A glutamate sat on a helix at one side of this binding site, offering a negative charge beside a largely hydrophobic stretch of leucines and phenylalanines. The target was a putative iron binding protein of the HesB_IscA_SufA family from Methanosarcina, possibly just one domain of it, and the binder was a nanobody. All structures and effects on binding were computed with a model, and none was measured.

Target sequence: MIEVTEKAAVELKTLLEQEGKPGLALRVFVAGVACSGVQYGLALDDEVKEDDVTVESNGIKLVMAKDIEKSFSEGNIDYVEDENGKGFMIRNLGAGGGCGTCGGGCH

Starting nanobody: QVQLVESGGGSVQAGGSLRLSCAASGSTSSLGVMGWFRQAPGKEREGVAALRVDRGTTYYANSVKGRFTVSLDNAKNTVYLQMNSLKPEDTALYYCAASGRRLVNLFEAYLYDYWGQGTQVTVSA

Here is the predicted structure of the unmutated complex.
């Protein structure tokens, strides 16, 4: 299950209000795969496909492919600050079976 | 397909200004976000500024806020980066990038589908 933190939910609600479009959803998608694991993205989308699932957390509606939803045994969307600024982070916390390094003997 | 071509790089002393341009061609009507990344020698590529194409909303990394301005000329399909009060730490290869998605996490390089070849900016002390 993926959830939206309270910090992220506040910021996402503000973003959606700025866009001013009813029916916009936040899509979680796979952008690629790196040695450290799957790389996720978050985008505004007004199209929901037949094989999408909808997940609601803290008043935020997320859409994603069924396979992506299944891959999140435990995960979140957070709003964090680092030296470059504030931004959203998508974490898959329950993917602990993944390899820690590229090229490692992981089976 | 979208092609991006940067221009406007060069050498300048600290405190100076430069304006970068990024001309987009091809299927540009499908773009959701355009932005600028930079990579200094020995460092990872980092986001600098980005713009939502539909609303023109702009976003900046903390290190450049108040000094850099990103803007879009829709008629020319050209994104600009006005860089003022330049510092030596701004020295990098600057890349224009674009995505067909209306990205929310804007400063992750792996999310961008289209990239220019880069233009060098060098700021001497």
């Amino acid at each position: 299950m993926i959830e939206v933190t309270e910090k992220a939910a506040v910021e996402l609600k503000t973003l959606l209000e700025q866009e001013g479009k009813p029916g916009l959803a936040l899509r979680v998608f796979v952008a690629g795969v790196a040695c450290s694991g799957v790389q996720y993205g978050l985008a505004l989308d007004d199209e929901v496909k037949e094989d999408d699932v909808t997940v609601e957390s803290n008043g935020i509606k997320l859409v994603m492919a069924k396979d992506i939803e299944k891959s999140f045994s435990e995960g979140n969307i957070d709003y964090v600050e680092d030296e470059n600024g504030k931004g959203f982070m998508i974490r898959n916390l329950g993917a602990g079976g993944g390899c820690g390094t590229c090229g490692g003997g992981c089976h | 397909q979208v092609q991006l071509v940067e221009s406007g790089g060069g050498s300048v002393q600290a405190g100076g200004s430069l304006r970068l341009s990024c001309a987009a061609s091809g299927s540009t009507s499908s773009l959701g976000v355009m932005g600028w990344f930079r990579q200094a020698p020995g460092k990872e590529r980092e986001g600098v500024a980005a713009l939502r194409v539909d609303r023109g909303t702009t976003y900046y990394a903390n290190s450049v806020k108040g000094r850099f301005t990103v803007s879009l000329d829709n008629a020319k399909n050209t994104v600009y980066l006005q860089m003022n009060s330049l510092k030596p730490e701004d020295t990098a290869l600057y890349y224009c990038a674009a995505s067909g998605r209306r990205l929310v996490n804007l400063f992750e390089a792996y999310l961008y589908d289209y990239w220019g070849q880069g233009t060098q900016v060098t700021v001497s002390a």

Numbering runs sequentially along each chain, without an antibody scheme. The nanobody's CDR2 faced that glutamate, Glu19, while its CDR3 lay along the target strand containing Leu42 and Leu44. Each variant was built on the best design so far, the template, and compared with it. Mutated residues always belong to the nanobody, and the residues they contact belong to the target.

The first variant was Arg101Ile/Arg102Trp/Val104Asn/Asn105Leu, all in CDR3. Arg101 had rested on Phe29 and Ala43, Arg102 had formed a salt bridge with Asp46, and Asn105 had hydrogen-bonded to the Leu42 backbone. Val104 had sat among Leu15, Leu42, Ala43, Leu44 and Phe88, pairing backbones with Leu42. The modelled interaction got far weaker, and the nanobody could not be placed reliably. A polar amide in that hydrophobic pocket was a plausible cause, though any of the mutations could have contributed.

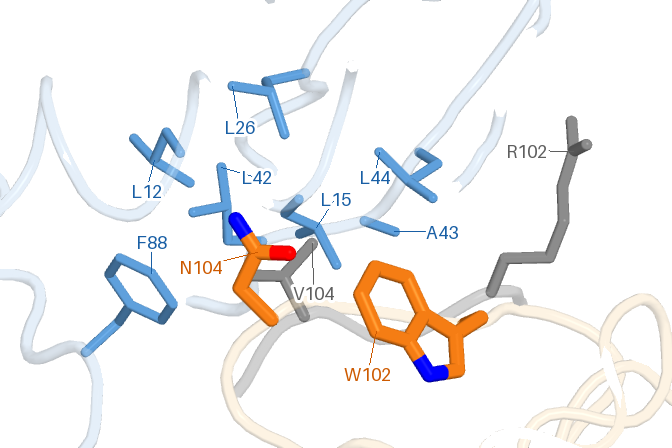
Val104Asn and Arg102Trp laid onto the template's pose near Leu15, Leu42, Leu44 and Phe88, with old side chains gray, new ones orange and target residues blue. These views use one predicted model apiece and draw its polar contacts as dashes; the text counts only contacts that most of the models share.

Arg52Met/Arg102Val/Val104Tyr/Tyr110His replaced the arginines that paired with Glu19 and Asp46, the pocket valine, and a tyrosine that lay on Ala31 and Gln39 and bonded to the Tyr40 backbone. It came out far behind in the prediction, with no trustworthy binding mode. Lost charge pairs and a bulky ring at 104 were both suspects.

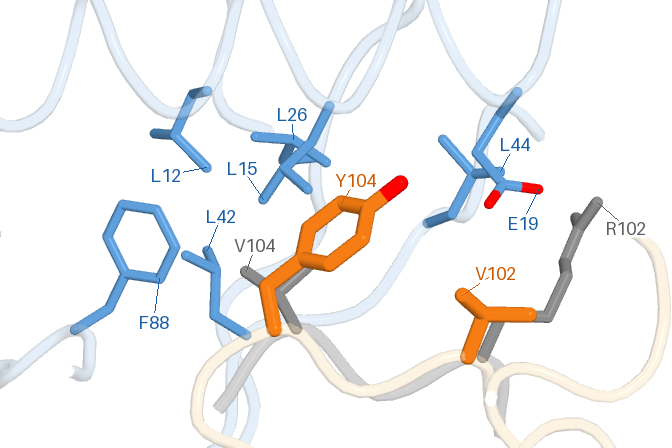
Val104Tyr and Arg102Val with the target's Leu15, Glu19, Leu42, Leu44 and Phe88.

Arg52Glu/Asp54Asn/Val104Leu/Asn105Pro reversed the charge of Glu19's partner, neutralized an aspartate close to Glu19, and altered both residues bonded to the Leu42 backbone. Predicted binding was about unchanged, so the template stayed. Leu104 kept the backbone pairing, and Pro105 leaned on Leu42 and Ile90. Glu52 put a like charge near Glu19, but the nanobody's Arg55 and Arg102 now formed salt bridges there, which may have compensated.

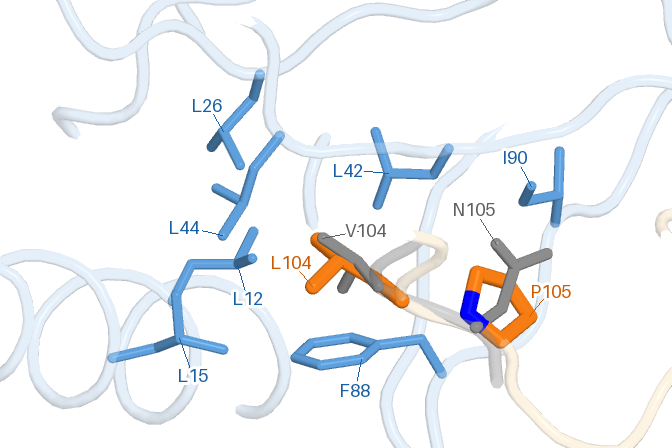
Val104Leu and Asn105Pro near the target's Leu42, Leu44, Phe88 and Ile90.

In Leu103Ile/Val104Pro, the valine changed along with its neighbor, which had lain against Phe29. This was a poorer predicted binder. Ile103 only grazed Leu42 and Ala43, while Pro104 touched Leu42 and Phe88 without the backbone hydrogen bond. Proline has no amide hydrogen to donate, so it probably suited this strand edge badly.

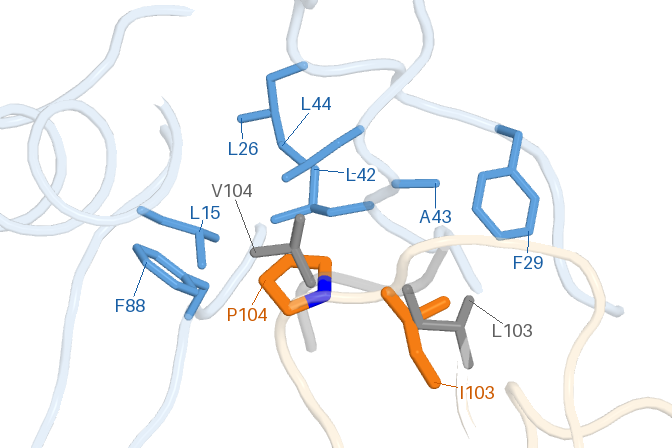
Val104Pro and Leu103Ile beside the target's Phe29, Leu42, Ala43 and Phe88.

Asp113Ala changed a CDR3 residue with no persistent target contact. The prediction stayed level, and the mutation was not kept. Alanine made no lasting contact either, and although hydrogen bonds shifted elsewhere, this side chain seemed to matter little.

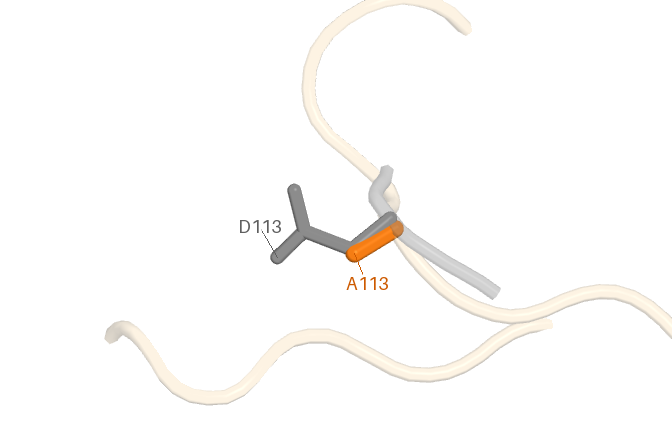
Asp113Ala, with no target residue close enough to be drawn.

Arg55Asn/Val104Trp exchanged a CDR2 arginine that had bonded to the backbone of Gln18 and Glu19, and put the largest side chain in the valine's place. The pair was computed to be highly unfavorable, and the model found no convincing complex. Tryptophan may have been too big for the pocket, though the arginine's loss was not tested separately.

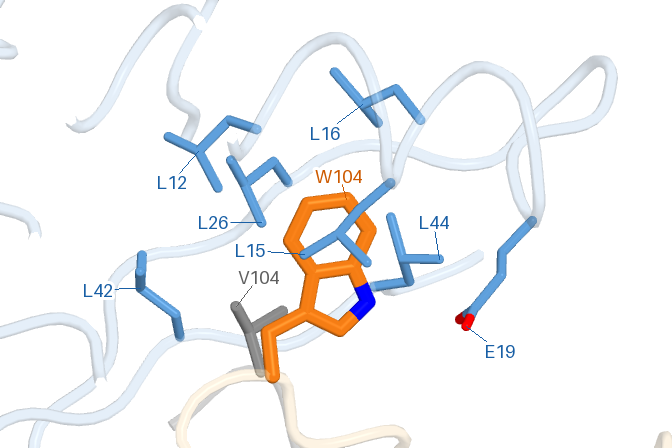
Val104Trp with the target's Leu12, Leu15, Leu42 and Leu44.

Asp54Arg reversed the charge of the CDR2 aspartate that sat near Glu19. The modelled interaction got stronger, and this became the template. Arg54 hydrogen-bonded to the Glu19 backbone, while the nanobody's Asn105 switched its bond from the Leu42 backbone to that of Phe88. The mutation likely helped both by removing repulsion and by supplying a donor long enough to reach the end of the helix.

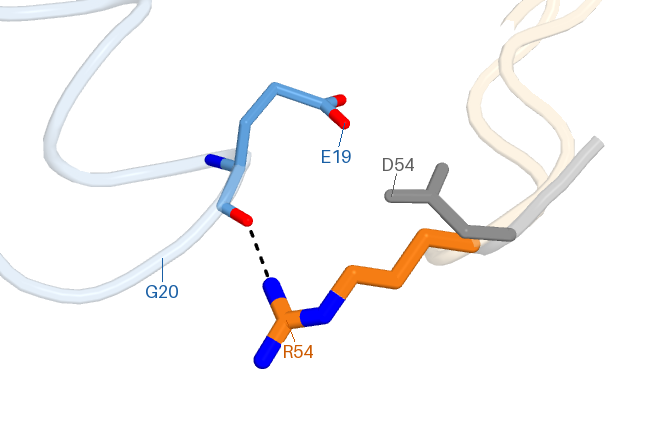
Asp54Arg next to the target's Glu19 and Gly20.

Arg54Tyr/Arg101Ala/Asn105Leu/Leu111Ala replaced that new arginine, the asparagine bonded to Phe88, and the residues at 101 and 111 that covered Phe29. The result was a much poorer predicted binder. Tyr54 lay against Glu19 and Leu105 against Leu42 and Phe88, but neither retained its predecessor's hydrogen bond, and the alanines hardly reached the target. Uncovering Phe29 probably added to the cost.

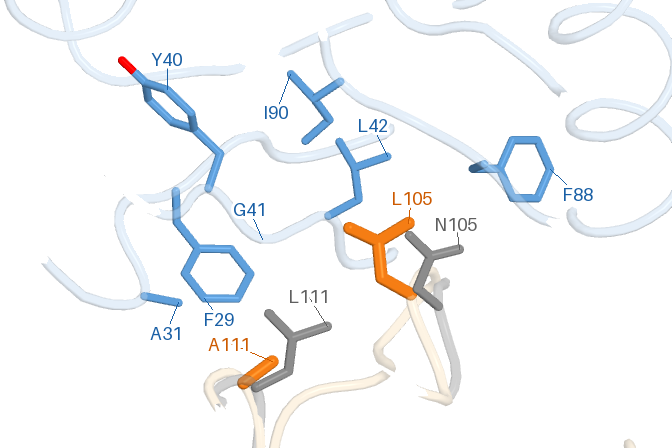
Asn105Leu and Leu111Ala near the target's Phe29, Ala31, Leu42 and Phe88.

Arg52Asn/Arg54Thr/Arg55Ala/Tyr110Ala took away the CDR2 arginines around Glu19, along with the ring lying on Ala31 and Gln39. In the prediction it fell far behind. Asn52 still hydrogen-bonded to Glu19, but Thr54 held no steady contact and the alanines merely brushed the surface. These shorter side chains apparently left both flanks of the interface poorly supported.

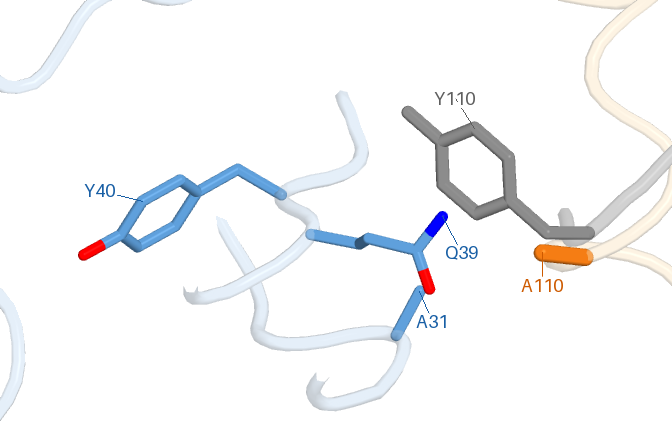
Tyr110Ala with the target's Ala31, Gln39 and Tyr40.

Thr57Ile/Tyr59Ile/Leu103Phe/Tyr110Phe altered two CDR2 residues that scarcely touched the helix, the leucine on Phe29, and the tyrosine bonded to the Tyr40 backbone. The computed effect was roughly neutral, and the template was retained. Ile57 reached Gln18, and the nanobody's Arg54 gained a salt bridge with Glu19. Meanwhile Phe103 no longer sat on Phe29, and Phe110 rested on Ala31 without the hydrogen bond, so gains and losses may have cancelled.

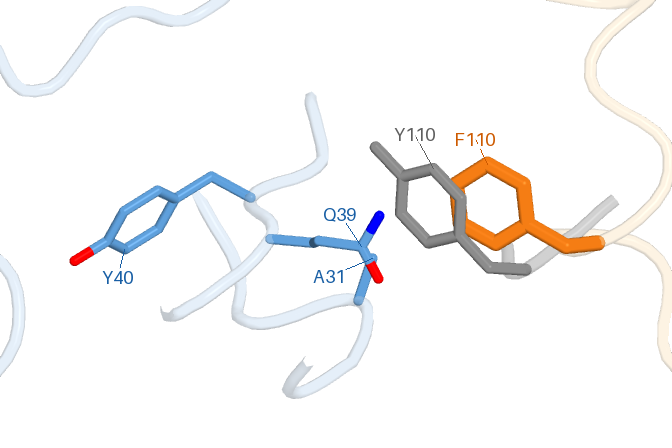
Tyr110Phe beside the target's Ala31, Gln39 and Tyr40.

Next came Arg102Thr/Leu111Glu. Arg102 had lain on Leu44, paired backbones with it and bridged to Asp46, while Leu111 had touched Phe29. The variant came out ahead in the prediction and became the template. Thr102 kept both interactions with Leu44, Glu111 settled against Gly41, and the nanobody's Arg54 now also leaned on Glu19 and Lys21. The Asp46 salt bridge was evidently dispensable here. Threonine favors extended backbones and may have suited the strand pairing, but neither mutation was isolated.

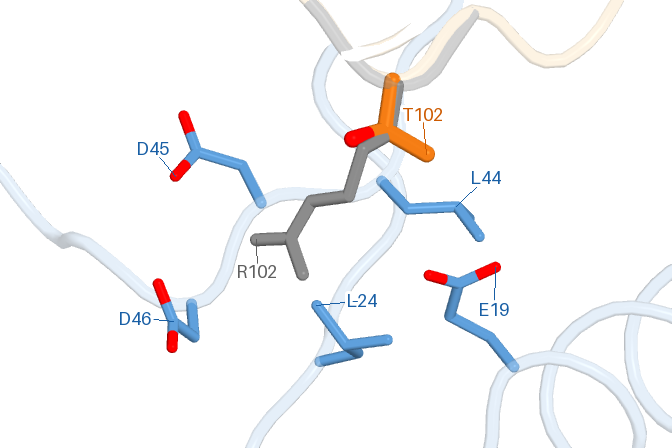
Arg102Thr near the target's Glu19, Leu24, Leu44 and Asp46.

Arg54Val/Arg101Gly/Val104Trp/Asn105Phe changed the residues contacting Glu19, Phe29, the hydrophobic pocket and Phe88, respectively. The modelled interaction became much weaker, with no dependable placement of the nanobody. This echoed the earlier result with Trp104, although losing either arginine or crowding position 105 could also have mattered.

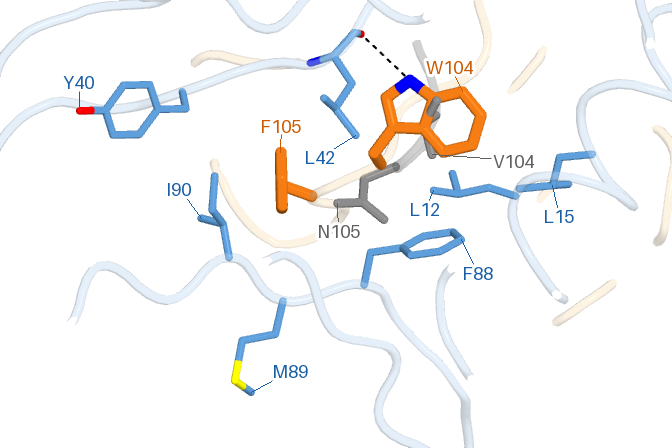
Val104Trp and Asn105Phe with the target's Leu15, Leu42, Phe88 and Ile90.

In Val33Thr/Thr57Arg/Thr102Ile/Tyr110Phe, the old residues at 33 in CDR1 and 57 in CDR2 had no steady target contact. Thr102 had paired with Leu44, and Tyr110 had lain on Ala31 and Gln39 while bonding to Tyr40. The combination was computed to be favorable and was carried forward as the template. Ile102 kept the backbone pairing and touched Glu19 as well as Leu44, Arg57 reached Gln18, and Phe110 stayed on Ala31 and Gln39. Thr33 remained out of contact. Fuller packing against the helix was a reasonable explanation, though the credit could not be divided.

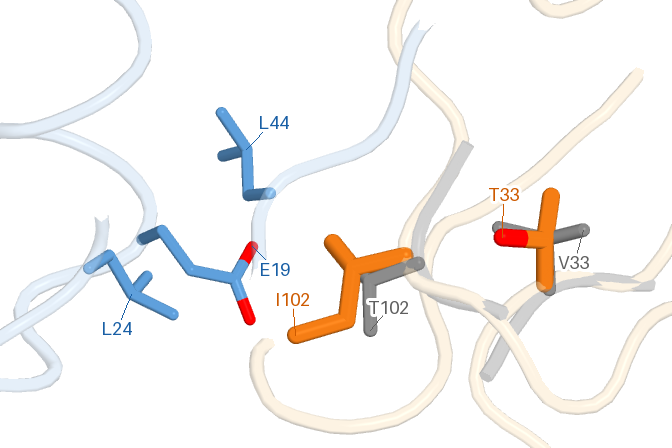
Thr102Ile and Val33Thr, shown with the target's Glu19, Leu24 and Leu44.

Val104Ile/Asn105Pro added a carbon to the pocket residue and replaced the asparagine that lay on Phe88 and bonded to its backbone. It was a far poorer predicted binder, and its position on the target was uncertain. Pro105 had been tolerated beside Leu104 on an earlier template, so proline alone was not an obvious explanation. A beta-branched isoleucine directly before proline may have strained the loop.

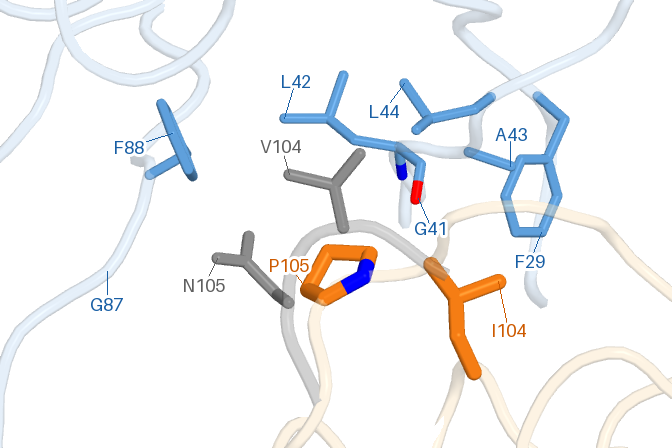
Val104Ile and Asn105Pro laid onto the template's pose near the target's Leu42, Ala43, Leu44 and Phe88.

Ile102Lys put a positive charge where isoleucine had fitted against Glu19 and Leu44. This single mutation was computed to be strongly unfavorable. Lys102 kept the backbone bond to Leu44 but lost the packing and formed no salt bridge. The original arginine had managed both packing and a salt bridge, so the likely problem was a flexible, charged chain that supplied neither.

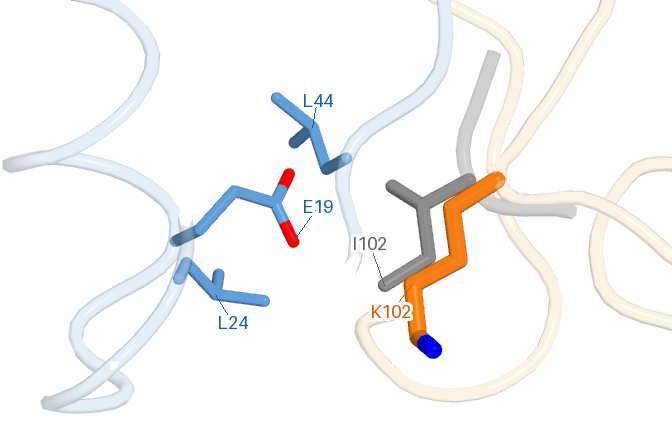
Ile102Lys beside the target's Glu19, Leu24 and Leu44.

Arg54Asp restored the starting residue in place of the arginine that bonded to the Glu19 backbone and lay against Glu19 and Lys21. The modelled interaction weakened. Asp54 made no lasting contact, and a regained salt bridge between the nanobody's Arg52 and Glu19 did not make up the difference. This supported the value of Arg54 on a second template.

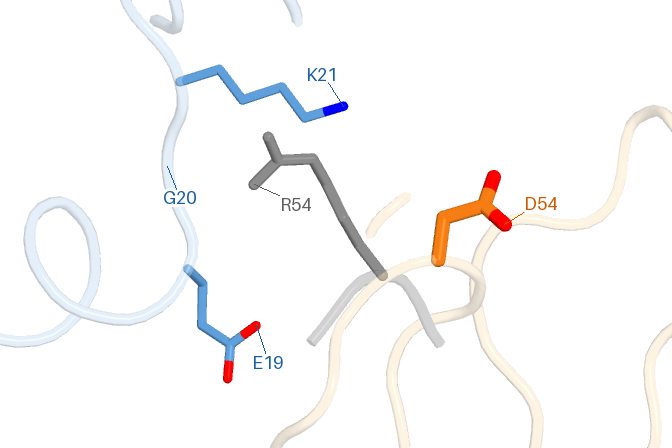
Arg54Asp near the target's Glu19, Gly20 and Lys21.

Phe110Ile swapped the ring on Ala31 and Gln39 for a branched aliphatic group. The variant tied with the template in the prediction and was not adopted. Ile110 covered the same residues plus Gly32, suggesting that this patch needed some nonpolar bulk without requiring an aromatic ring.

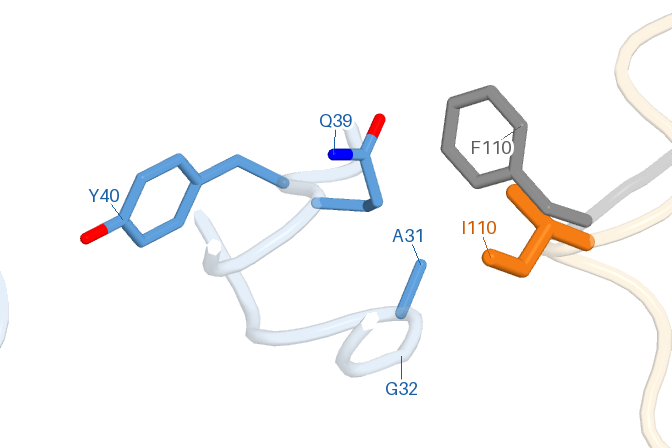
Phe110Ile with the target's Ala31, Gly32, Gln39 and Tyr40.

Arg52Trp/Arg101Tyr replaced one arginine that touched Leu15 and another that lay on Phe29 and Ala43, close to the like charge of the target's Arg27. It finished well behind in the prediction. Tyr101 preserved the packing and Trp52 met Glu19 and Leu44, but the nanobody's Arg54 lost its hold on Glu19 and Lys21. The tryptophan may have displaced it, outweighing any relief of repulsion at 101.

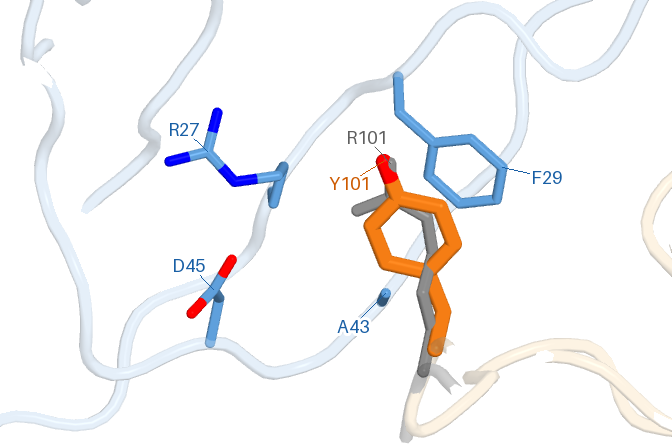
Arg101Tyr near the target's Arg27, Phe29 and Ala43.

Val104Met lengthened the side chain sitting among Leu15, Leu42, Ala43, Leu44 and Phe88. The change was computed to be unfavorable. Methionine kept those contacts and the backbone bond, and even reached deeper to Leu12 and Leu26, so its own contacts did not explain the result. Elsewhere, the nanobody's Arg54 stopped packing against Glu19 and its Glu111 left Phe29, hinting that the longer chain had shifted the fit.

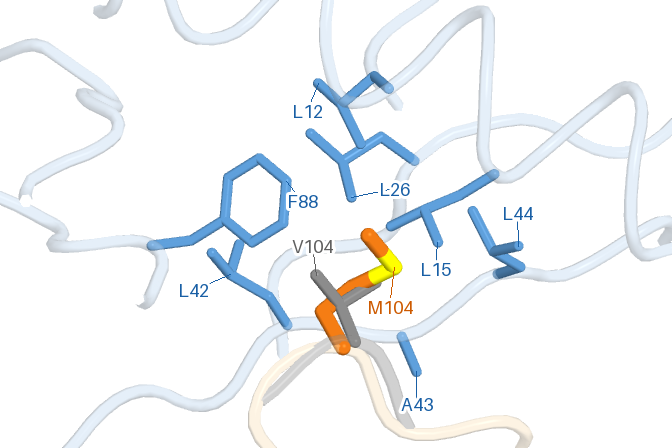
Val104Met among the target's Leu12, Leu15, Leu26, Leu42, Leu44 and Phe88.

The best design overall carried Val33Thr/Asp54Arg/Thr57Arg/Arg102Ile/Tyr110Phe/Leu111Glu relative to the start. It was a far better predicted binder than the original nanobody, with a confidently modelled interface.

Final nanobody: QVQLVESGGGSVQAGGSLRLSCAASGSTSSLGTMGWFRQAPGKEREGVAALRVRRGRTYYANSVKGRFTVSLDNAKNTVYLQMNSLKPEDTALYYCAASGRILVNLFEAFEYDYWGQGTQVTVSA

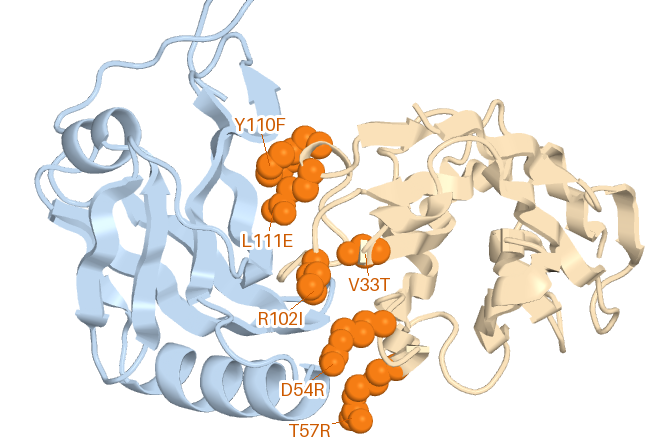
The final complex, with the target pale blue, the nanobody pale orange and side chains that differ from the start as orange spheres.

For this target, the predictions favored a CDR3 that paired its backbone with Leu42 and Leu44 through positions 104 and 102. A compact aliphatic residue suited 104: valine was never bettered, and leucine was tolerated in one combination. Methionine was disfavored there, as was every variant with an aromatic, asparagine, proline or isoleucine, although those all carried other mutations. Position 102 did best with isoleucine against Leu44 and Glu19, and much worse with lysine.

At the helix, the predictions favored arginine over aspartate at 54, reaching the Glu19 backbone. The best design surrounded it with arginines at 52, 55 and 57, whose individual contributions were not isolated. It also kept Phe29 covered with Arg101, Leu103 and Glu111, held Asn105 against Phe88, and placed phenylalanine on Ala31 and Gln39, where isoleucine served about equally well. The main things to avoid, by these predictions, were overfilling the pocket at 104, crowding out Arg54, and trimming several contact residues at once.